A tryptophan on a loop of a bacterial gamma-glutamylcyclotransferase is the landmark of this binding site. The enzyme is the target, and a 92-residue minibinder surrounds the tryptophan with side chains from two helices. Every structure here is predicted, and each ranking comes from assessing a modelled interface, with nothing measured.

Target sequence: MPVYAAYGSNMDPKQMAQRAPHSPMRGTGWLQGWRLTFGGEDVGWEGALATIAEDPYEHVFVVLYDVPEWDEEPLDQWEGAALGLYHKVKLRVATLDGEILAWFHVLDDYEGGLPSARYLGILADAAEKAGAPDDYVTDLRTRPCTSLGG

Starting binder: SVNFYKIYNMIELPHNPHSLEHHVKVQKLLAKVKKATEKDVEEIRKEVRELLREMRRDGRIIDPAVEEMVKGMSLEDLKQLLRLLFSLFGQQ

Here is the predicted structure of the unmutated complex.
Amino acid sequence: MPVYAAYGSNMDPKQMAQRAPHSPMRGTGWLQGWRLTFGGEDVGWEGALATIAEDPYEHVFVVLYDVPEWDEEPLDQWEGAALGLYHKVKLRVATLDGEILAWFHVLDDYEGGLPSARYLGILADAAEKAGAPDDYVTDLRTRPCTSLGG
Amino acid sequence: SVNFYKIYNMIELPHNPHSLEHHVKVQKLLAKVKKATEKDVEEIRKEVRELLREMRRDGRIIDPAVEEMVKGMSLEDLKQLLRLLFSLFGQQ
């Protein structure tokens, strides 16, 4: 069973169940040597979108799901496949039971930029619901952000 | 100029069985607008209004005034509306 690693809003199990109903949560883990960051300002109305970038001193909290083939395409579509936003990479996630190979969505055009406060709140709430450590959740809530556009 | 904060408050997209289909259609229209020129504006306005009507028929809460606003939107306004819809579907 392919293992999907969610670092964005799909960390929320209720949302993931709506988007990929045959994809049970497997557990949580850490992607070492990467950082959670933002890019793609020209797509998100409220600001930049979540992605990951290599950084040897950082780590990313992830929720792991067993994603069968028939849930993978809908999941890609939720992540903007019709716009060509993300590509998929396979990376090793550290878990309590050792390392597991999982696939991630990574933004194709990483330019930097700031997320909206609303989007950061969604990410922080999802991480909290998934059981991320309190300091990780607080970090998400307090990252630099923009107001809504317009 | 179009006030997208007002439009934001005129639209609610609670999850339902049509959510992915609508989200995909928004993405396809957004891709089309990014490549469009001024000659395409009326066609895109019509496609956006048709999508909004479809979404309302499929249970979305969209103030009918938004559809009227679309009739006068520039390509840039249409792009911003589609980005708003994309964000509401994708960042819920």

The tryptophan is W45. Binder residues F4, Y5 and Y8 meet it from helix 1, and R83, L84 and S87 from helix 5. Binder helix 2 lies along a second patch, target P74 to L83, which includes another tryptophan, W78. All changes are made in the binder, and each mutant is built on and compared with the incumbent, the best design so far.

## Mutant 1: R83K

R83K ranks level with the starting design. The arginine, on helix 5, hydrogen-bonds to the target backbone from E41 to G44. Lysine keeps the charge but has fewer donors, and retains only the bond to D42 while resting against target V43 and W45. New backbone bonds from the binder's tail to target S9 may offset the loss. The change is not kept.

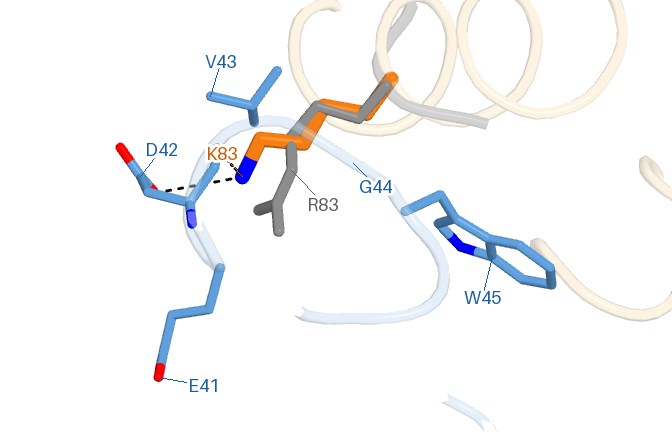
R83K beside target E41 to W45, with the old side chain in gray, the new one in orange and the target's residues in blue. In every panel, a dashed line is a polar contact in that particular model; a bond that most other predictions lack is treated as absent in the text.

## Mutant 2: H15E

H15E also leaves the ranking unchanged and is set aside. The histidine, in the loop before helix 2, lies against target Q18 and W78, whereas glutamate only grazes W78. Either the histidine contributes little, or the tail's new bonds to target S9 again compensate.

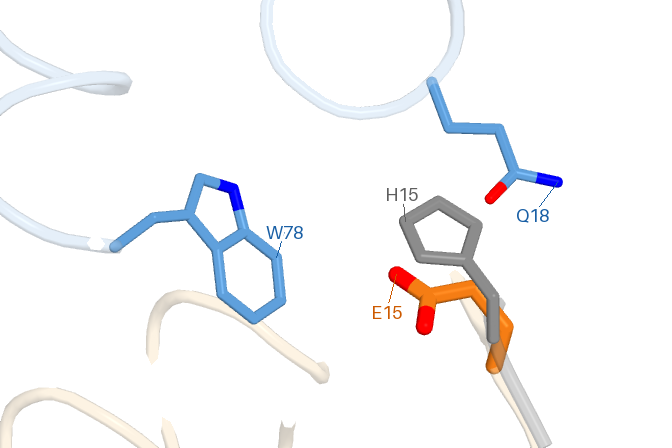
H15E with target Q18 and W78.

## Mutant 3: H15Y

H15Y ranks better and becomes the incumbent. Tyrosine preserves the histidine's contacts with target Q18 and W78 and adds a hydrogen bond to the Q18 backbone. The gain plausibly comes from a longer aromatic side chain that can lie against the tryptophan while reaching a polar partner, a combination that neither histidine nor glutamate achieves here.

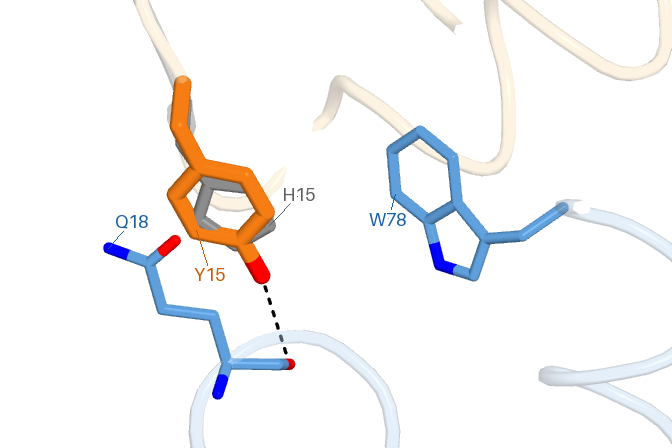
H15Y with target Q18 and W78.

## Mutant 4: Q80M

With Q80M the ranking holds steady, and the incumbent stays. The glutamine on helix 5 sits at the fringe of target W45. Methionine, flexible and nonpolar, settles against the ring, but this extra contact with an already well-covered residue seems to add little.

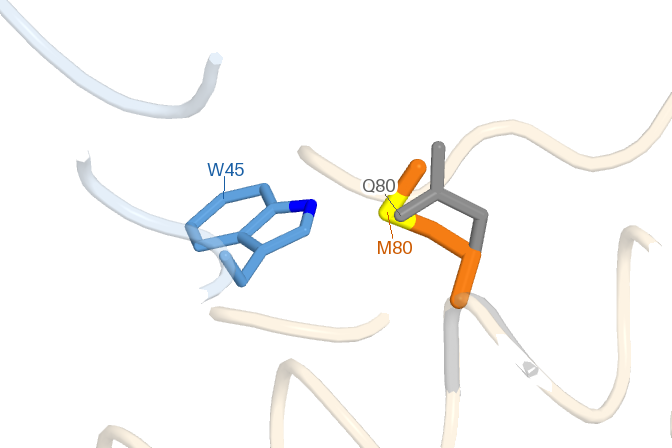
Q80M next to target W45.

## Mutant 5: Q80E

Q80E ranks on a par with the incumbent and does not replace it. Glutamate both touches target W45 and hydrogen-bonds to it, as a carboxylate can with an indole NH. Neither a nonpolar nor a polar way of engaging W45 from this position is enough alone.

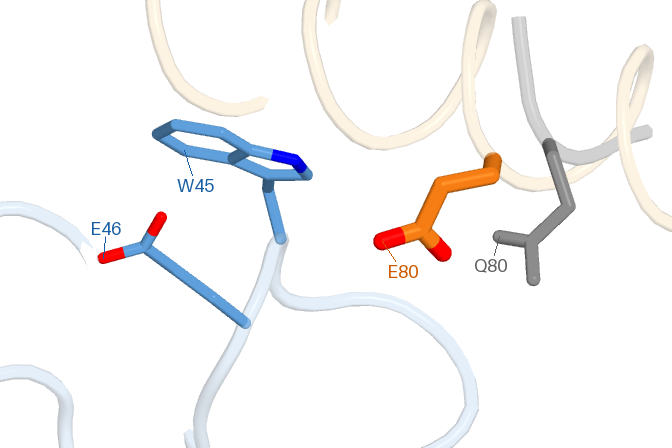
Q80E with target W45 and E46.

## Mutant 6: L20P/H23F/R83K/L84M

L20P/H23F/R83K/L84M ranks far worse and is dropped. The binder can no longer be placed reliably, so only the old contacts offer clues. Binder L20 lay against target P74, Q77 and W78, H23 bonded to the W78 backbone, and L84 touched W45. Proline may distort helix 2, and phenylalanine cannot make the histidine's bond. R83K was harmless in the starting design, but blame cannot be assigned to any one change.

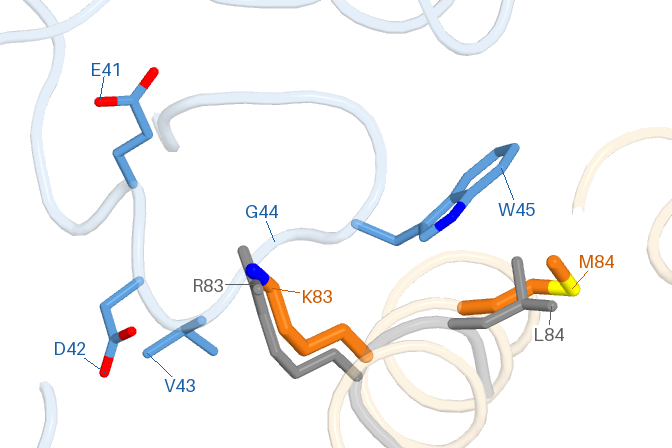
The R83K and L84M changes beside target E41 to W45.

## Mutant 7: R83K

R83K, now in the presence of Y15, again makes no real difference and is not adopted. Lysine bonds to the backbone of target D42 and contacts D42, V43 and W45. This time no gains appear elsewhere, which suggests that arginine's wider network of backbone bonds is dispensable.

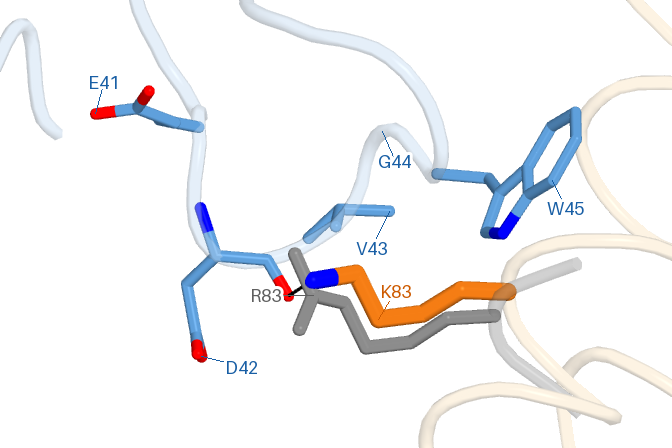
R83K against the target loop from E41 to W45.

## Mutant 8: V24D

The single change V24D ranks far worse, leaving the incumbent in place. Valine on helix 2 rests against target Q77; with aspartate, the complex has no dependable predicted arrangement. A likely reason is that a short, charged side chain is costly to shield from water, and aspartate also favors helices poorly. A modest contact can evidently mark a sensitive position.

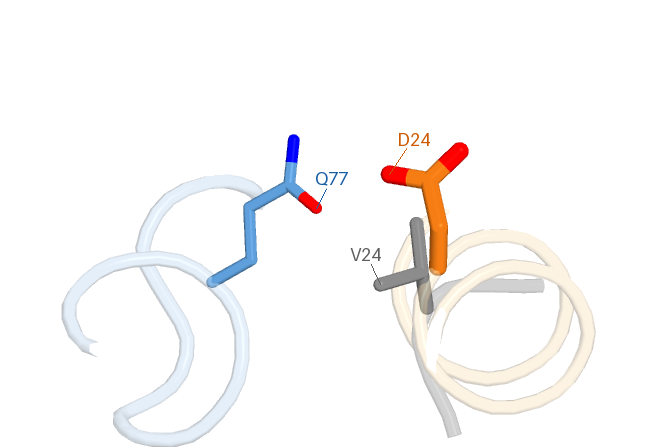
V24D facing target Q77.

## Mutant 9: L20W/Q27F/L84I/Q91F

L20W/Q27F/L84I/Q91F ranks far worse and is discarded, with no trustworthy model of the complex. Tryptophan may be too bulky for the leucine's place against target P74, Q77 and W78, and phenylalanine cannot reproduce binder Q27's bonds to the backbone of target Q77 and A82. The other changes alter L84, beside target W45, and Q91, beside target R118 and Y119. Their separate effects are unknown.

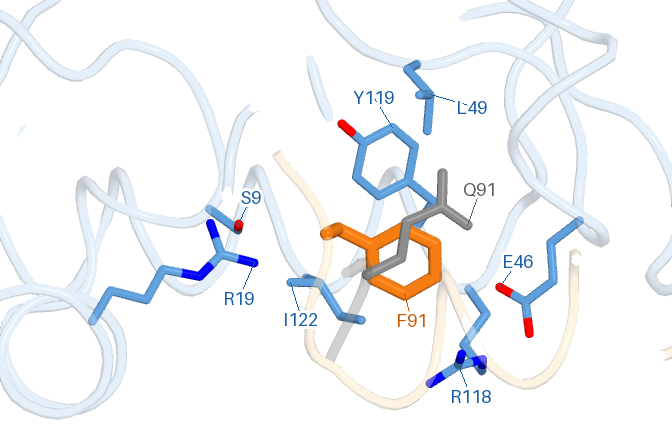
The Q91F change among target S9, R19, E46, L49, R118, Y119 and I122.

## Mutant 10: Q80E/R83K/G90L/Q91L

Q80E/R83K/G90L/Q91L ranks better, and all four changes pass into the new incumbent. On helix 5, E80 hydrogen-bonds to target W45, K83 forms a salt bridge with target D42, and the backbone of L90 bonds to target R19. L91 gives up the glutamine's backbone bond to target R118 but nestles against E46, Y119 and I122. Binder S87 also gains contact with W45.

Q80E and R83K were each neutral alone, which hints at the leucines: one favors a helix more than glycine does, and the other offers a nonpolar surface to target Y119 and I122. Neither is tested separately, however, and the four changes may cooperate.

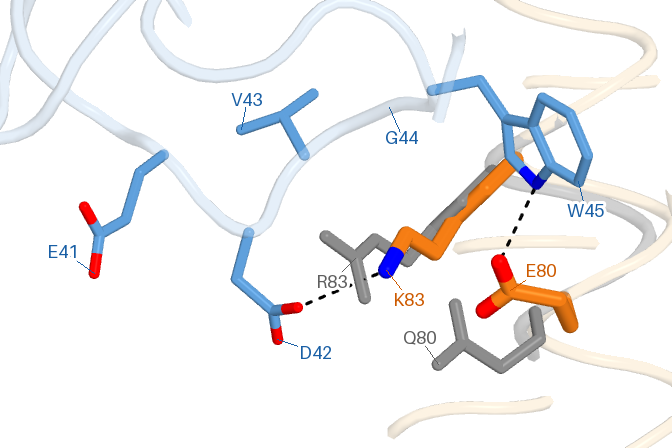
The R83K and Q80E changes with target E41 to W45.

## Mutant 11: V24A/L84N/F86Y/L91F

V24A/L84N/F86Y/L91F ranks far worse and is not retained, despite several new contacts. Binder N84 bonds to the backbone of target W45, Y86 additionally reaches target G80, and F91 reaches target R118. Meanwhile A24 nearly loses target Q77, binder F4 leaves W45, and binder Y15 loses both its bond to Q18 and its contact with W78. The added contacts apparently fail to make up for a poorer fit around both tryptophans.

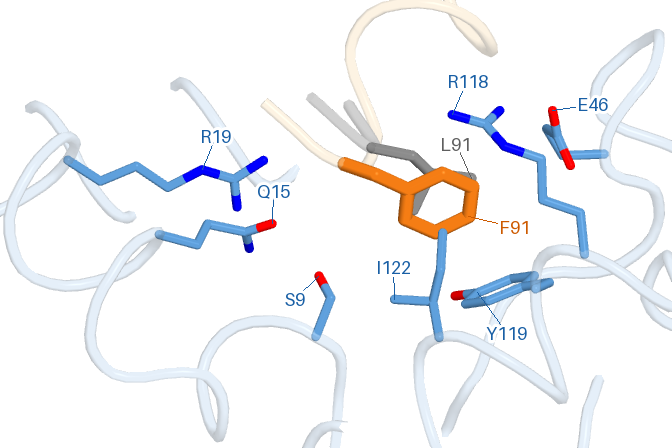
The L91F change amid target S9, Q15, R19, E46, R118, Y119 and I122.

## Mutant 12: Y5H/Y15W/L91Y/Q92L

Y5H/Y15W/L91Y/Q92L also ranks far worse, so the incumbent stands. The binder's tail becomes more engaged: Y91 bonds to target S9 and R118, and L92 trades target W78 for L49, E79 and Y86. But binder H5 and E80 no longer lie against target W45, and W15 keeps only a touch on target Q18, without the hydrogen bond or the W78 contact. Again both target tryptophans lose cover, a possible cause that cannot be traced to one change.

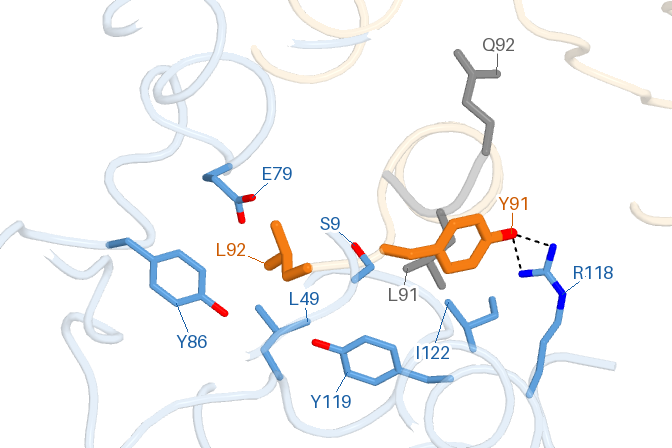
The L91Y and Q92L changes with target S9, L49, E79, Y86, R118, Y119 and I122.

## Mutant 13: K83Q

K83Q ranks about even, and lysine is kept. Glutamine exchanges the salt bridge with target D42 for hydrogen bonds to the D42 and V43 backbone, while a few contacts shift elsewhere. Taken with the arginine and lysine results, this suggests that a long hydrogen-bond donor suffices here, charged or not.

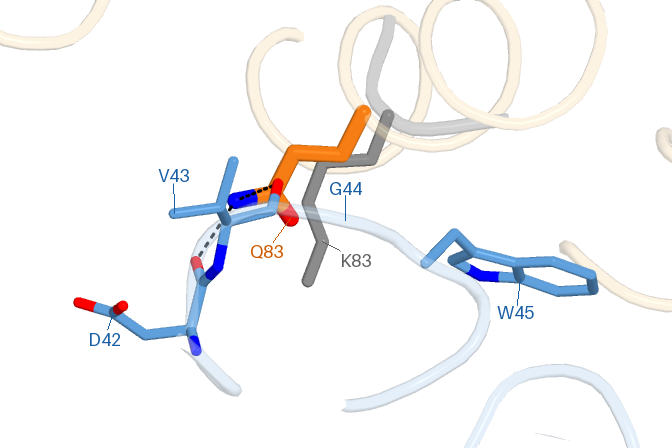
K83Q beside target D42, V43, G44 and W45.

## Mutant 14: Q27T

Q27T ranks worse and is rejected. Threonine on helix 2 still touches target G80, A82 and L83, but the glutamine's hydrogen bonds to the backbone of Q77 and A82 disappear, probably because threonine is too short. Binder Y15 also slips off target W78. The amide's reach seems to matter beyond simply filling the space.

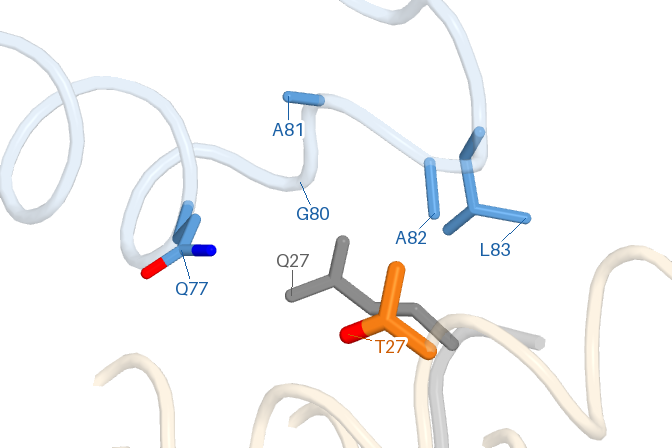
Q27T with target Q77, G80, A81, A82 and L83.

## Mutant 15: Y5F

Y5F brings no appreciable shift in rank, and tyrosine stays. Without the hydroxyl, this helix 1 residue only brushes target W45. Its close contact appears dispensable, perhaps because neighboring binder residues still cover the ring.

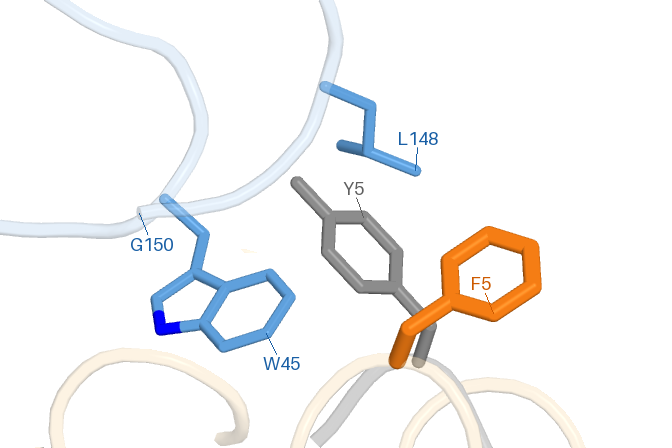
Y5F near target W45, L148 and G150.

## Mutant 16: L20S/V24A/E80W/F86Y

L20S/V24A/E80W/F86Y ranks far worse and is abandoned, its position on the target too uncertain to interpret. Serine and alanine shrink the nonpolar face that helix 2 presents to target P74, Q77 and W78. Tryptophan replaces the carboxylate that bonded to target W45, and tyrosine adds a hydroxyl near target V43, L83 and L85. Any of these could contribute.

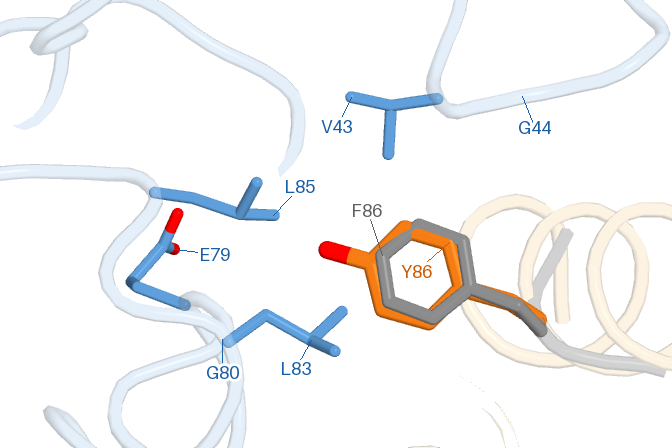
The F86Y change with target V43, G44, E79, G80, L83 and L85.

## What the target asks of a binder

The best design overall is mutant 10, which carries H15Y/Q80E/R83K/G90L/Q91L. It ranks far better than the start, and its interface is predicted with confidence.

Final binder: SVNFYKIYNMIELPYNPHSLEHHVKVQKLLAKVKKATEKDVEEIRKEVRELLREMRRDGRIIDPAVEEMVKGMSLEDLKELLKLLFSLFLLQ

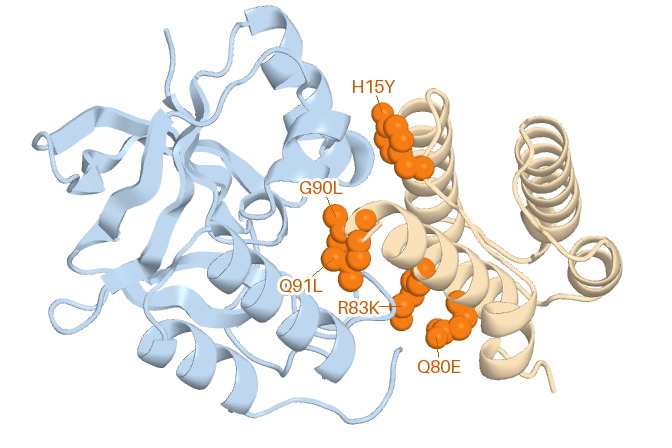
The final complex, with the target in pale blue, the binder in pale orange and the side chains that differ from the start as orange spheres.

The predictions favor a binder that covers both target tryptophans. On the W78 side, single changes support tyrosine at binder position 15, bridging target Q18 and W78; a long amide at 27, reaching the backbone of target Q77 and A82; and valine over aspartate at 24. Binder L20 and H23 complete this face, though they are changed only in combinations.

Around target W45, the favored design places F4, Y5, Y8, E80, L84 and S87, with F86 against nearby target V43, L83 and L85. There is latitude here: position 5 accepts phenylalanine, 80 accepts glutamine, methionine or glutamate, and 83 accepts arginine, lysine or glutamine. Leucines at 90 and 91, the latter against target Y119 and I122, are favored as part of a group of changes.

The predictions argue against aspartate at 24, a shortened side chain at 27, and combinations that remodel the contact face of helix 2. They also disfavor gaining contacts at the binder's tail while loosening its hold on W45 and W78.